Minibinder variants against a DUF481 domain-containing protein

The site on this DUF481 domain-containing protein is mostly beta strand, with aromatic and aliphatic side chains lying among polar and charged ones. The problem for a 65-residue, two-helix binder is to cover the greasy surface without burying polar groups that have no partner. All structures here are computed, and every verdict on binding is a prediction rather than a measurement.

Target sequence: MPFLKFWGPGLLALLLLAAGPAARAQGTADSTRTAPKADTTATPAVAPAAGGAAGLPPAEFETYAVKGKGVRYTASLTGLYTTGTVERMFLSTSHTVNLSFKGGHWLAPVALNFSYGKQDGLQREREFLLLTTPTYQQGRYKFYALGQTEYSNLRAIDYRLVGGLGVGYQLYQDTLSNEVHLSYFLMGEKTQYYTDLRRQVLRHSLRAKGKYTRGGATLTALVYYQPAVGNVNGDYRVNGTGALSVRLSRHLALAVTYTYSLESINVEGRAPVNTNLSVGFTYAAGK

Starting binder, the initial running best: GGDDDDDDEERRRRYRKAMMKMVKMVKKATAKAAKEIMDGDEEVKEIVSLFKFHVNIAIKLFMED

The predicted pose of the binder on its target:
Amino acid sequence: MPFLKFWGPGLLALLLLAAGPAARAQGTADSTRTAPKADTTATPAVAPAAGGAAGLPPAEFETYAVKGKGVRYTASLTGLYTTGTVERMFLSTSHTVNLSFKGGHWLAPVALNFSYGKQDGLQREREFLLLTTPTYQQGRYKFYALGQTEYSNLRAIDYRLVGGLGVGYQLYQDTLSNEVHLSYFLMGEKTQYYTDLRRQVLRHSLRAKGKYTRGGATLTALVYYQPAVGNVNGDYRVNGTGALSVRLSRHLALAVTYTYSLESINVEGRAPVNTNLSVGFTYAAGK
Amino acid sequence: GGDDDDDDEERRRRYRKAMMKMVKMVKKATAKAAKEIMDGDEEVKEIVSLFKFHVNIAIKLFMED
């Protein structure tokens, strides 16, 4: 497994270099930009590729295409680096272990995402997400549990903890691993913002996801609509992720990823909508 | 609410610790399940090691402030 050994140390070194200056700089940058709208308007120019809770990692659909027992690993790395009049660095990475057992009737994807970005000496993105969706599937029907924790400076989230249960239905699948799924989750959510605002919310979550492969290219798309129970017009989220990947080898692909995130509830100074378009690589291993 | 303003630093430390404990628990559970599913598989051993490595990076970079 030379590719696993090759990518691990490289990803570590890159993450350590990216994280150090951000921790030391956060106090001065944030204190000088106390105006809420100014901070949010300075952020969108180079939005992070994987915006926290905005969506699933691009490679999650590989788990659903695998039948029987197995352990699969998927990682992605995207970023950009700009020098000159504007100095900008952004890095986003994801890591998913996909577990299947009991003849493929049980699945347990576990995904870990990070992002970090700076522009002109100011920290712009620092986001973390851990997500698991244990799944029982039989035929076209799927039954889920969900656990999620996250941190996001873009949305001023000090932490968010989500737990839930869901059902899903496979609308389409063929022998080419093309898939369309719809699902519904009922979720409990606790959010602590950077301010003293705390929210505990029960949410609907309507989800649609699809994968289409032609030749060596794969397009994935995922859309979430997550209104609060009893306040669907006042408290809702819309998240979307689309990714186009082109296979370079058995283990590597080049990927272009777009994320869209809207939260109707935002703390002062943050934009309700965040988007990102980025380019990077994905790596996959296991069976 | 407003009564918690005086304890903001302690509150932030407390739930960073809780998040760290949850992440460590998920790391251990994932590693254990992967090894049980594919016991003795060398590729799975490498996958588990790589995943645990990156979880530990996340803890260090985001939760040990």

The first design, glutamate 43 to leucine with phenylalanine 62 to leucine, is predicted to bind far worse than the start. Binder Glu43 originally hydrogen-bonds to the backbone of target Gly286, and binder Phe62 rests against target Phe114, Arg126 and Phe128. The variant cannot be placed reliably, so neither mutation can be singled out.

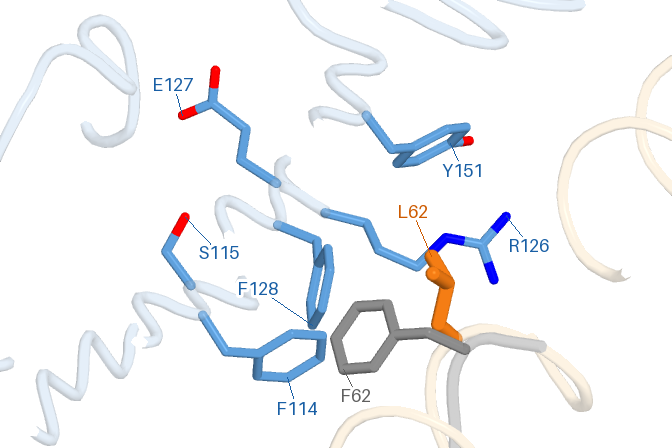
Phenylalanine 62 to leucine, with the old side chain gray, the new one orange, and target residues including Phe114, Arg126 and Phe128 blue. Dashes in these pictures mark polar contacts in a single prediction; the text goes by what most predictions agree on, which may be fewer bonds.

Next is leucine 50 to threonine, whose predicted binding is stronger than that of the running best. Both side chains touch target Tyr73, so the local contacts do not explain the gain, although binder Phe62 now also reaches target Glu127. Thr50 is carried forward.

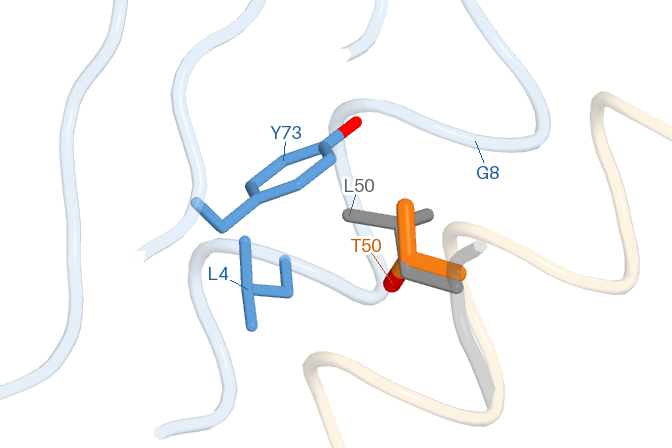
Leucine 50 to threonine, near target Leu4, Gly8 and Tyr73.

With phenylalanine 51 to valine, histidine 54 to leucine and isoleucine 57 to tyrosine, predicted affinity trails the running best badly. The original second-helix residues together cover target Leu11, Leu12, His95, Val97 and Phe114. Losing two rings may strip that cover, but no dependable pose emerges to show it. The set is dropped.

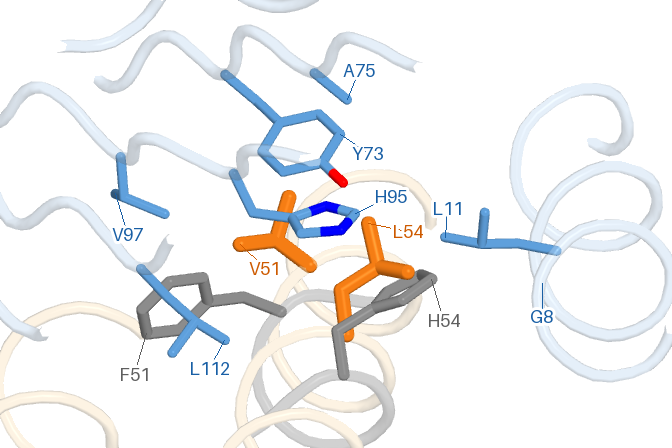
Histidine 54 to leucine and phenylalanine 51 to valine, overlaid on the earlier pose near target Tyr73, His95 and Val97.

On changing methionine 19 to histidine, binding is expected to fall sharply. The first-helix methionine lies against target Thr149 and Tyr159, while the histidine variant has no trustworthy placement, leaving the cause open. The running best stands.

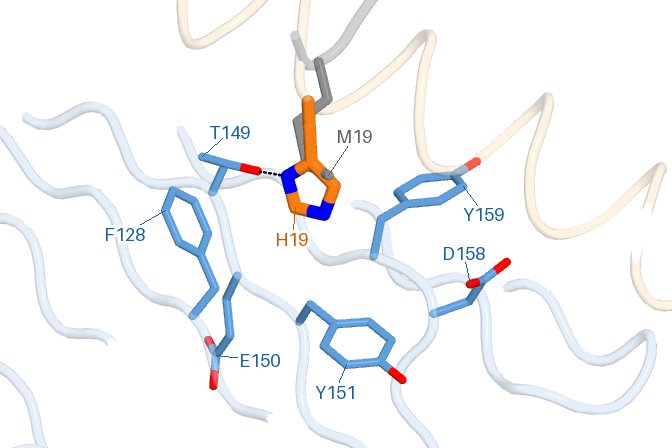
Methionine 19 to histidine, near target Phe128, Thr149 and Tyr159.

With arginine 11 to glycine and isoleucine 37 to leucine, the binder is predicted to hold the target less firmly. Glycine removes a like charge near target Arg198 but may loosen the first helix. Leucine keeps most of the isoleucine's contacts yet loses target Leu99. Either mutation could be responsible, and neither is kept.

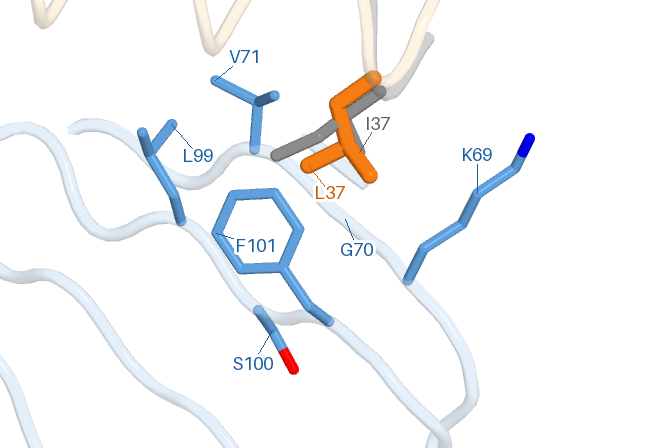
Isoleucine 37 to leucine, near target Val71, Leu99 and Phe101.

For lysine 27 to methionine, threonine 50 to leucine and histidine 54 to phenylalanine, predicted affinity is higher. Binder position 27 has no lasting contact before or after. As the pose shifts, the restored Leu50 meets target Tyr283 where threonine met Tyr73, and binder Phe54 keeps the histidine's contact with target His95 but not Leu11. Added hydrophobic surface may help, though the credit cannot be divided. All three are carried forward.

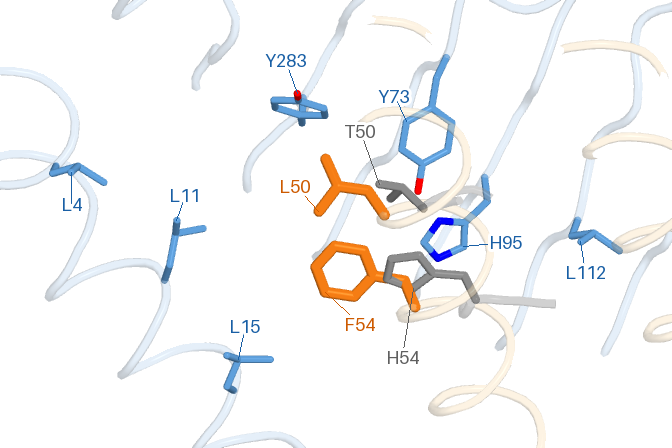
Histidine 54 to phenylalanine and threonine 50 to leucine, near target Tyr73, His95 and Tyr283.

Valine 23 to leucine is computed to be about equivalent to the running best. The longer side chain adds target Leu130 to its contacts with Leu112 and Phe128, but binder Met22 loses Leu130. Packing appears merely redistributed, and valine stays.

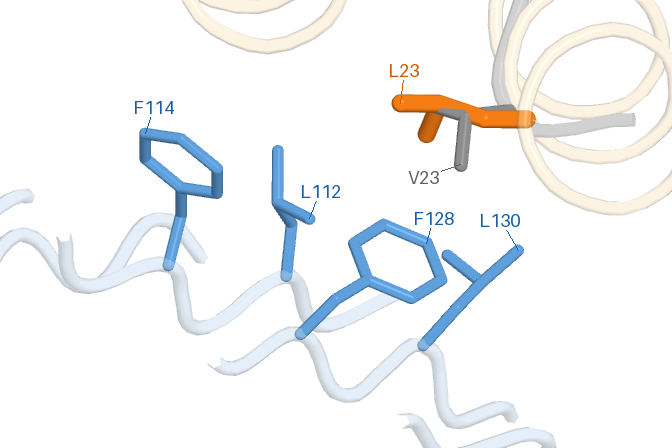
Valine 23 to leucine, near target Leu112, Phe128 and Leu130.

The next design pairs methionine 19 to histidine with valine 23 to alanine, and its predicted binding is stronger. Binder His19 keeps the methionine's contacts with target Phe128 and Tyr151, adds Glu150 and Tyr159, and hydrogen-bonds to Thr149 and the Glu150 backbone. Binder Ala23 retains target Phe128 but gives up Leu112. Since histidine fares badly in the earlier design, it seems to depend on context, perhaps the smaller neighbor one turn away or the intervening mutations. This becomes the running best.

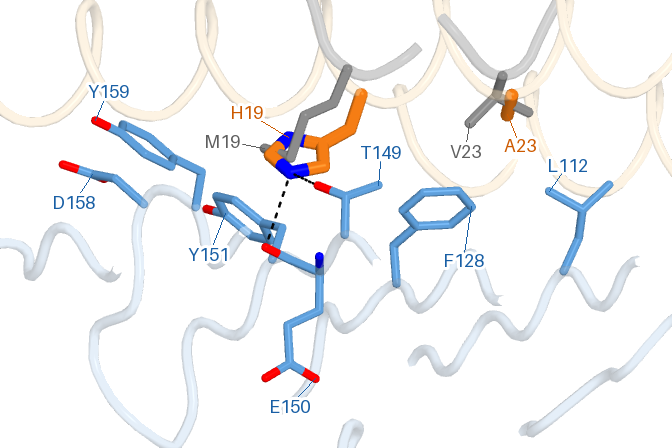
Methionine 19 to histidine and valine 23 to alanine, near target Phe128, Thr149, Glu150 and Tyr151.

The predicted affinity with phenylalanine 62 to leucine alone falls far short of the running best. The ring touches target Phe114, Tyr116, Arg126, Glu127, Phe128 and Tyr151, with a backbone hydrogen bond to Arg126. Leucine keeps only Phe128 and Tyr151, and the binder shifts. This aromatic patch apparently needs a broad, flat partner, so Phe62 stays.

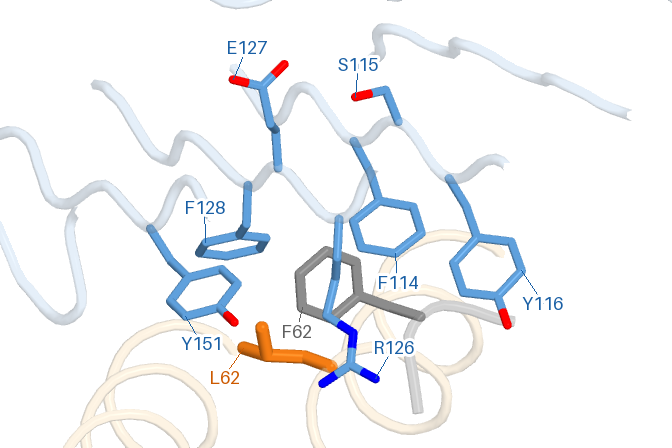
Phenylalanine 62 to leucine, near target Phe114, Tyr116, Arg126 and Phe128.

On changing phenylalanine 54 to tyrosine, binding is expected to stay roughly level. The ring trades target His95 for Leu11, while binder Ala58 and Phe62 lose their contacts with target Tyr116. The hydroxyl brings no evident benefit and is not adopted.

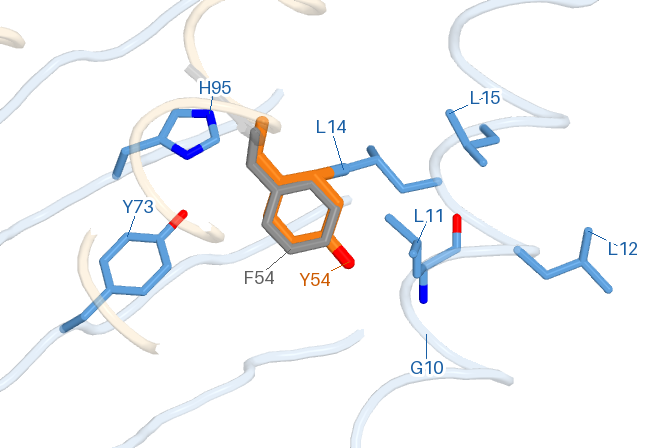
Phenylalanine 54 to tyrosine, near target Leu11, Tyr73 and His95.

With methionine 38 to arginine, phenylalanine 51 to arginine and phenylalanine 54 to leucine, the modelled grip is far weaker. In a shifted pose, binder Arg38 abandons target Lys69, Gly70, Val71 and Lys287. Binder Arg51 keeps target Tyr73 and Val97 but loses His95 and Leu112, and binder Leu54 only grazes target Tyr73 and His95. Positive charge plausibly suits neither the lysines nor the hydrophobic strand surface. None is kept.

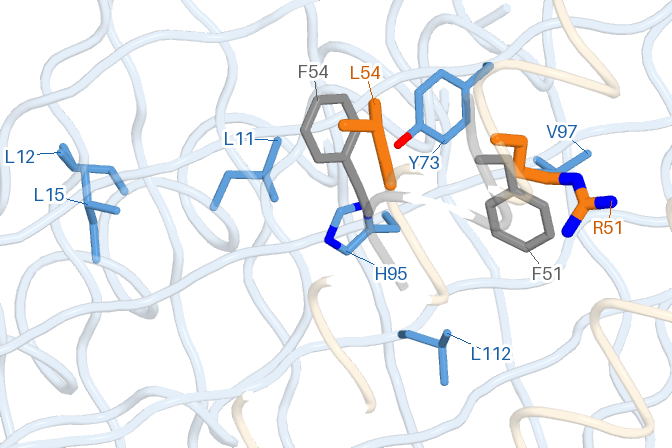
Phenylalanine 51 to arginine and phenylalanine 54 to leucine, near target Tyr73, His95, Val97 and Leu112.

For tyrosine 15 to arginine, isoleucine 47 to alanine and phenylalanine 54 to histidine, predicted affinity is similar to the running best. Binder Arg15 preserves the tyrosine's packing against target Tyr151, Asp158 and Tyr159. Binder Ala47 keeps target Ala285 but loses Tyr73 and Gly286, while binder His54 exchanges contact with target His95 for a hydrogen bond to Tyr73. Gains and losses may cancel, and the running best stands.

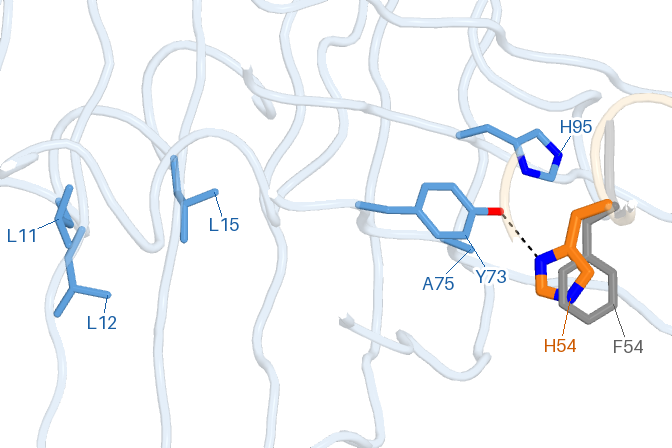
Phenylalanine 54 to histidine, near target Tyr73 and His95.

Phenylalanine 54 to leucine alone is predicted to bind worse. The side chain moves from target His95 to Tyr73, and distant contacts lapse, including that of binder Tyr15 with target Tyr151. A ring here may help seat the whole binder, and Phe54 stays.

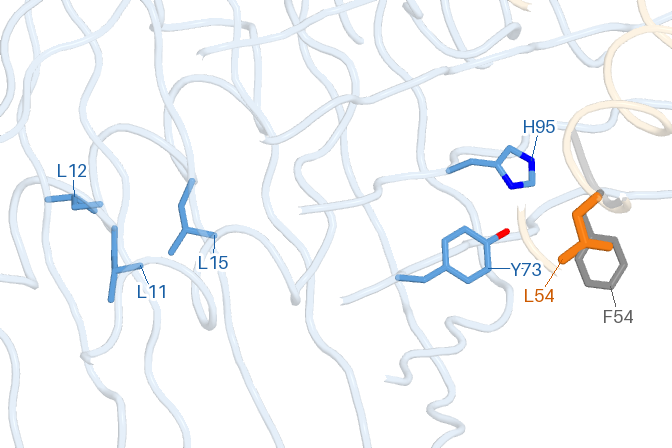
Phenylalanine 54 to leucine, near target Leu11, Tyr73 and His95.

Next comes threonine 30 to valine with phenylalanine 54 to leucine, and predicted binding is about on par with the running best. Binder Leu54 again trades target His95 for Tyr73, while binder Val30 touches target Val97 and Val110 as threonine does. Compared with Leu54 alone, valine appears to make up the loss, perhaps because a methyl suits those neighbors better than a hydroxyl. The pair is not adopted.

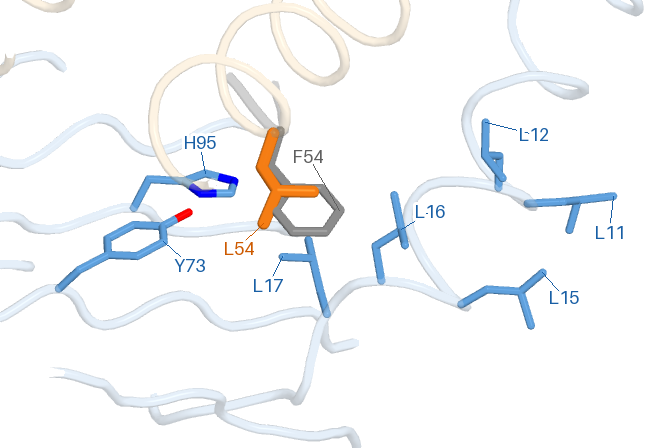
Phenylalanine 54 to leucine, near target Leu15, Tyr73 and His95.

The affinity predicted for methionine 20 to alanine, alanine 23 to arginine and valine 26 to arginine lies far below the running best. The original first-helix residues cover target Phe114, Phe128 and Leu130. Bulky charges and lost packing probably suit this greasy patch poorly, though there is no reliable pose to inspect. The set is dropped.

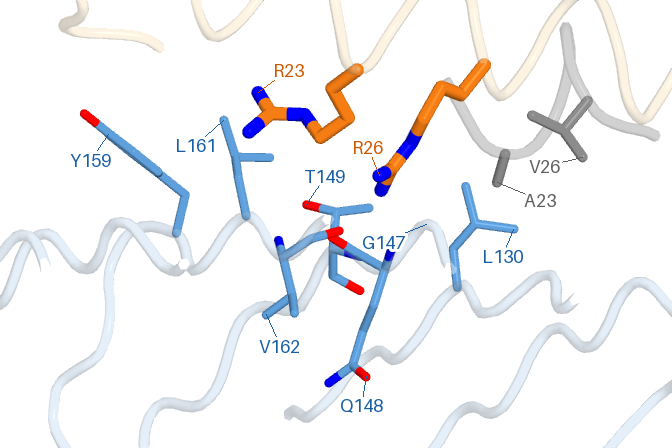
Valine 26 to arginine and alanine 23 to arginine, overlaid on the earlier pose near target Leu130, Thr149 and Leu161.

After histidine 19 to valine, threonine 30 to valine and aspartate 65 to tyrosine, binding is expected to drop steeply. Binder Val19 loses the histidine's hydrogen bonds and only brushes target Thr149, binder Val30 keeps target Val110 but not Val97, and binder Tyr65 forfeits the salt bridge to target Arg126. The pose shifts. The lost polar anchors are a plausible cause, though neither is tested alone, and nothing is kept.

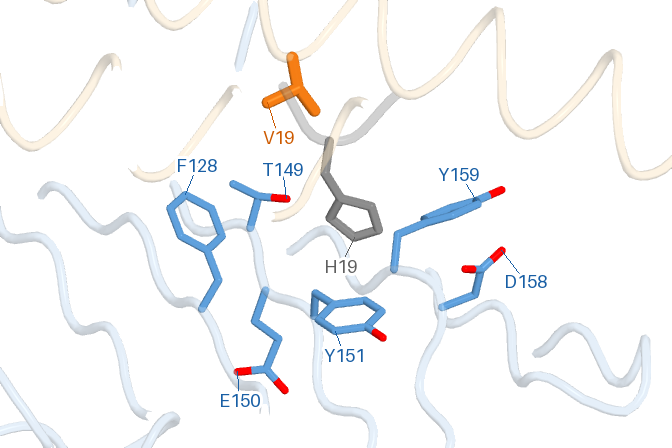
Histidine 19 to valine, near target Thr149, Glu150 and Tyr151.

The overall best carries His19, Ala23, Met27 and Phe54, and is predicted to bind far better than the start, with a confidently modelled interface.

Final binder: GGDDDDDDEERRRRYRKAHMKMAKMVMKATAKAAKEIMDGDEEVKEIVSLFKFFVNIAIKLFMED

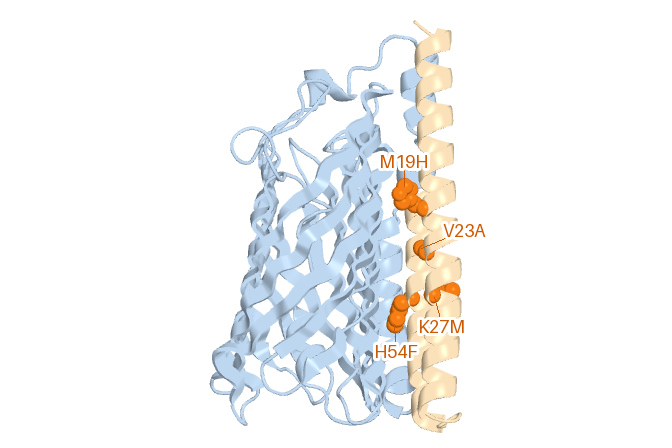
The final complex, with the target pale blue, the binder pale orange and side chains that differ from the start as orange spheres.

The predictions favor a hydrophobic binder face with well-placed polar anchors. On the second helix, that means Phe62 against the patch around target Phe114 and Phe128, Phe51 over target His95 and Val97, and preferably a ring at 54, although leucine is tolerated alongside Val30. On the first helix, they favor His19, paired with a small Ala23, bonding to target Thr149 and Glu150, with uncharged packing residues at 20, 26, 30, 37 and 38. At the edges, the best model has salt bridges from binder Arg11 to target Asp158 and Asp196, and from binder Asp65 to target Arg126. The clearest thing to avoid is leucine at 62. Designs with several mutations also argue, less directly, against arginine at 23, 26, 38 or 51, and against removing His19 and Asp65 together.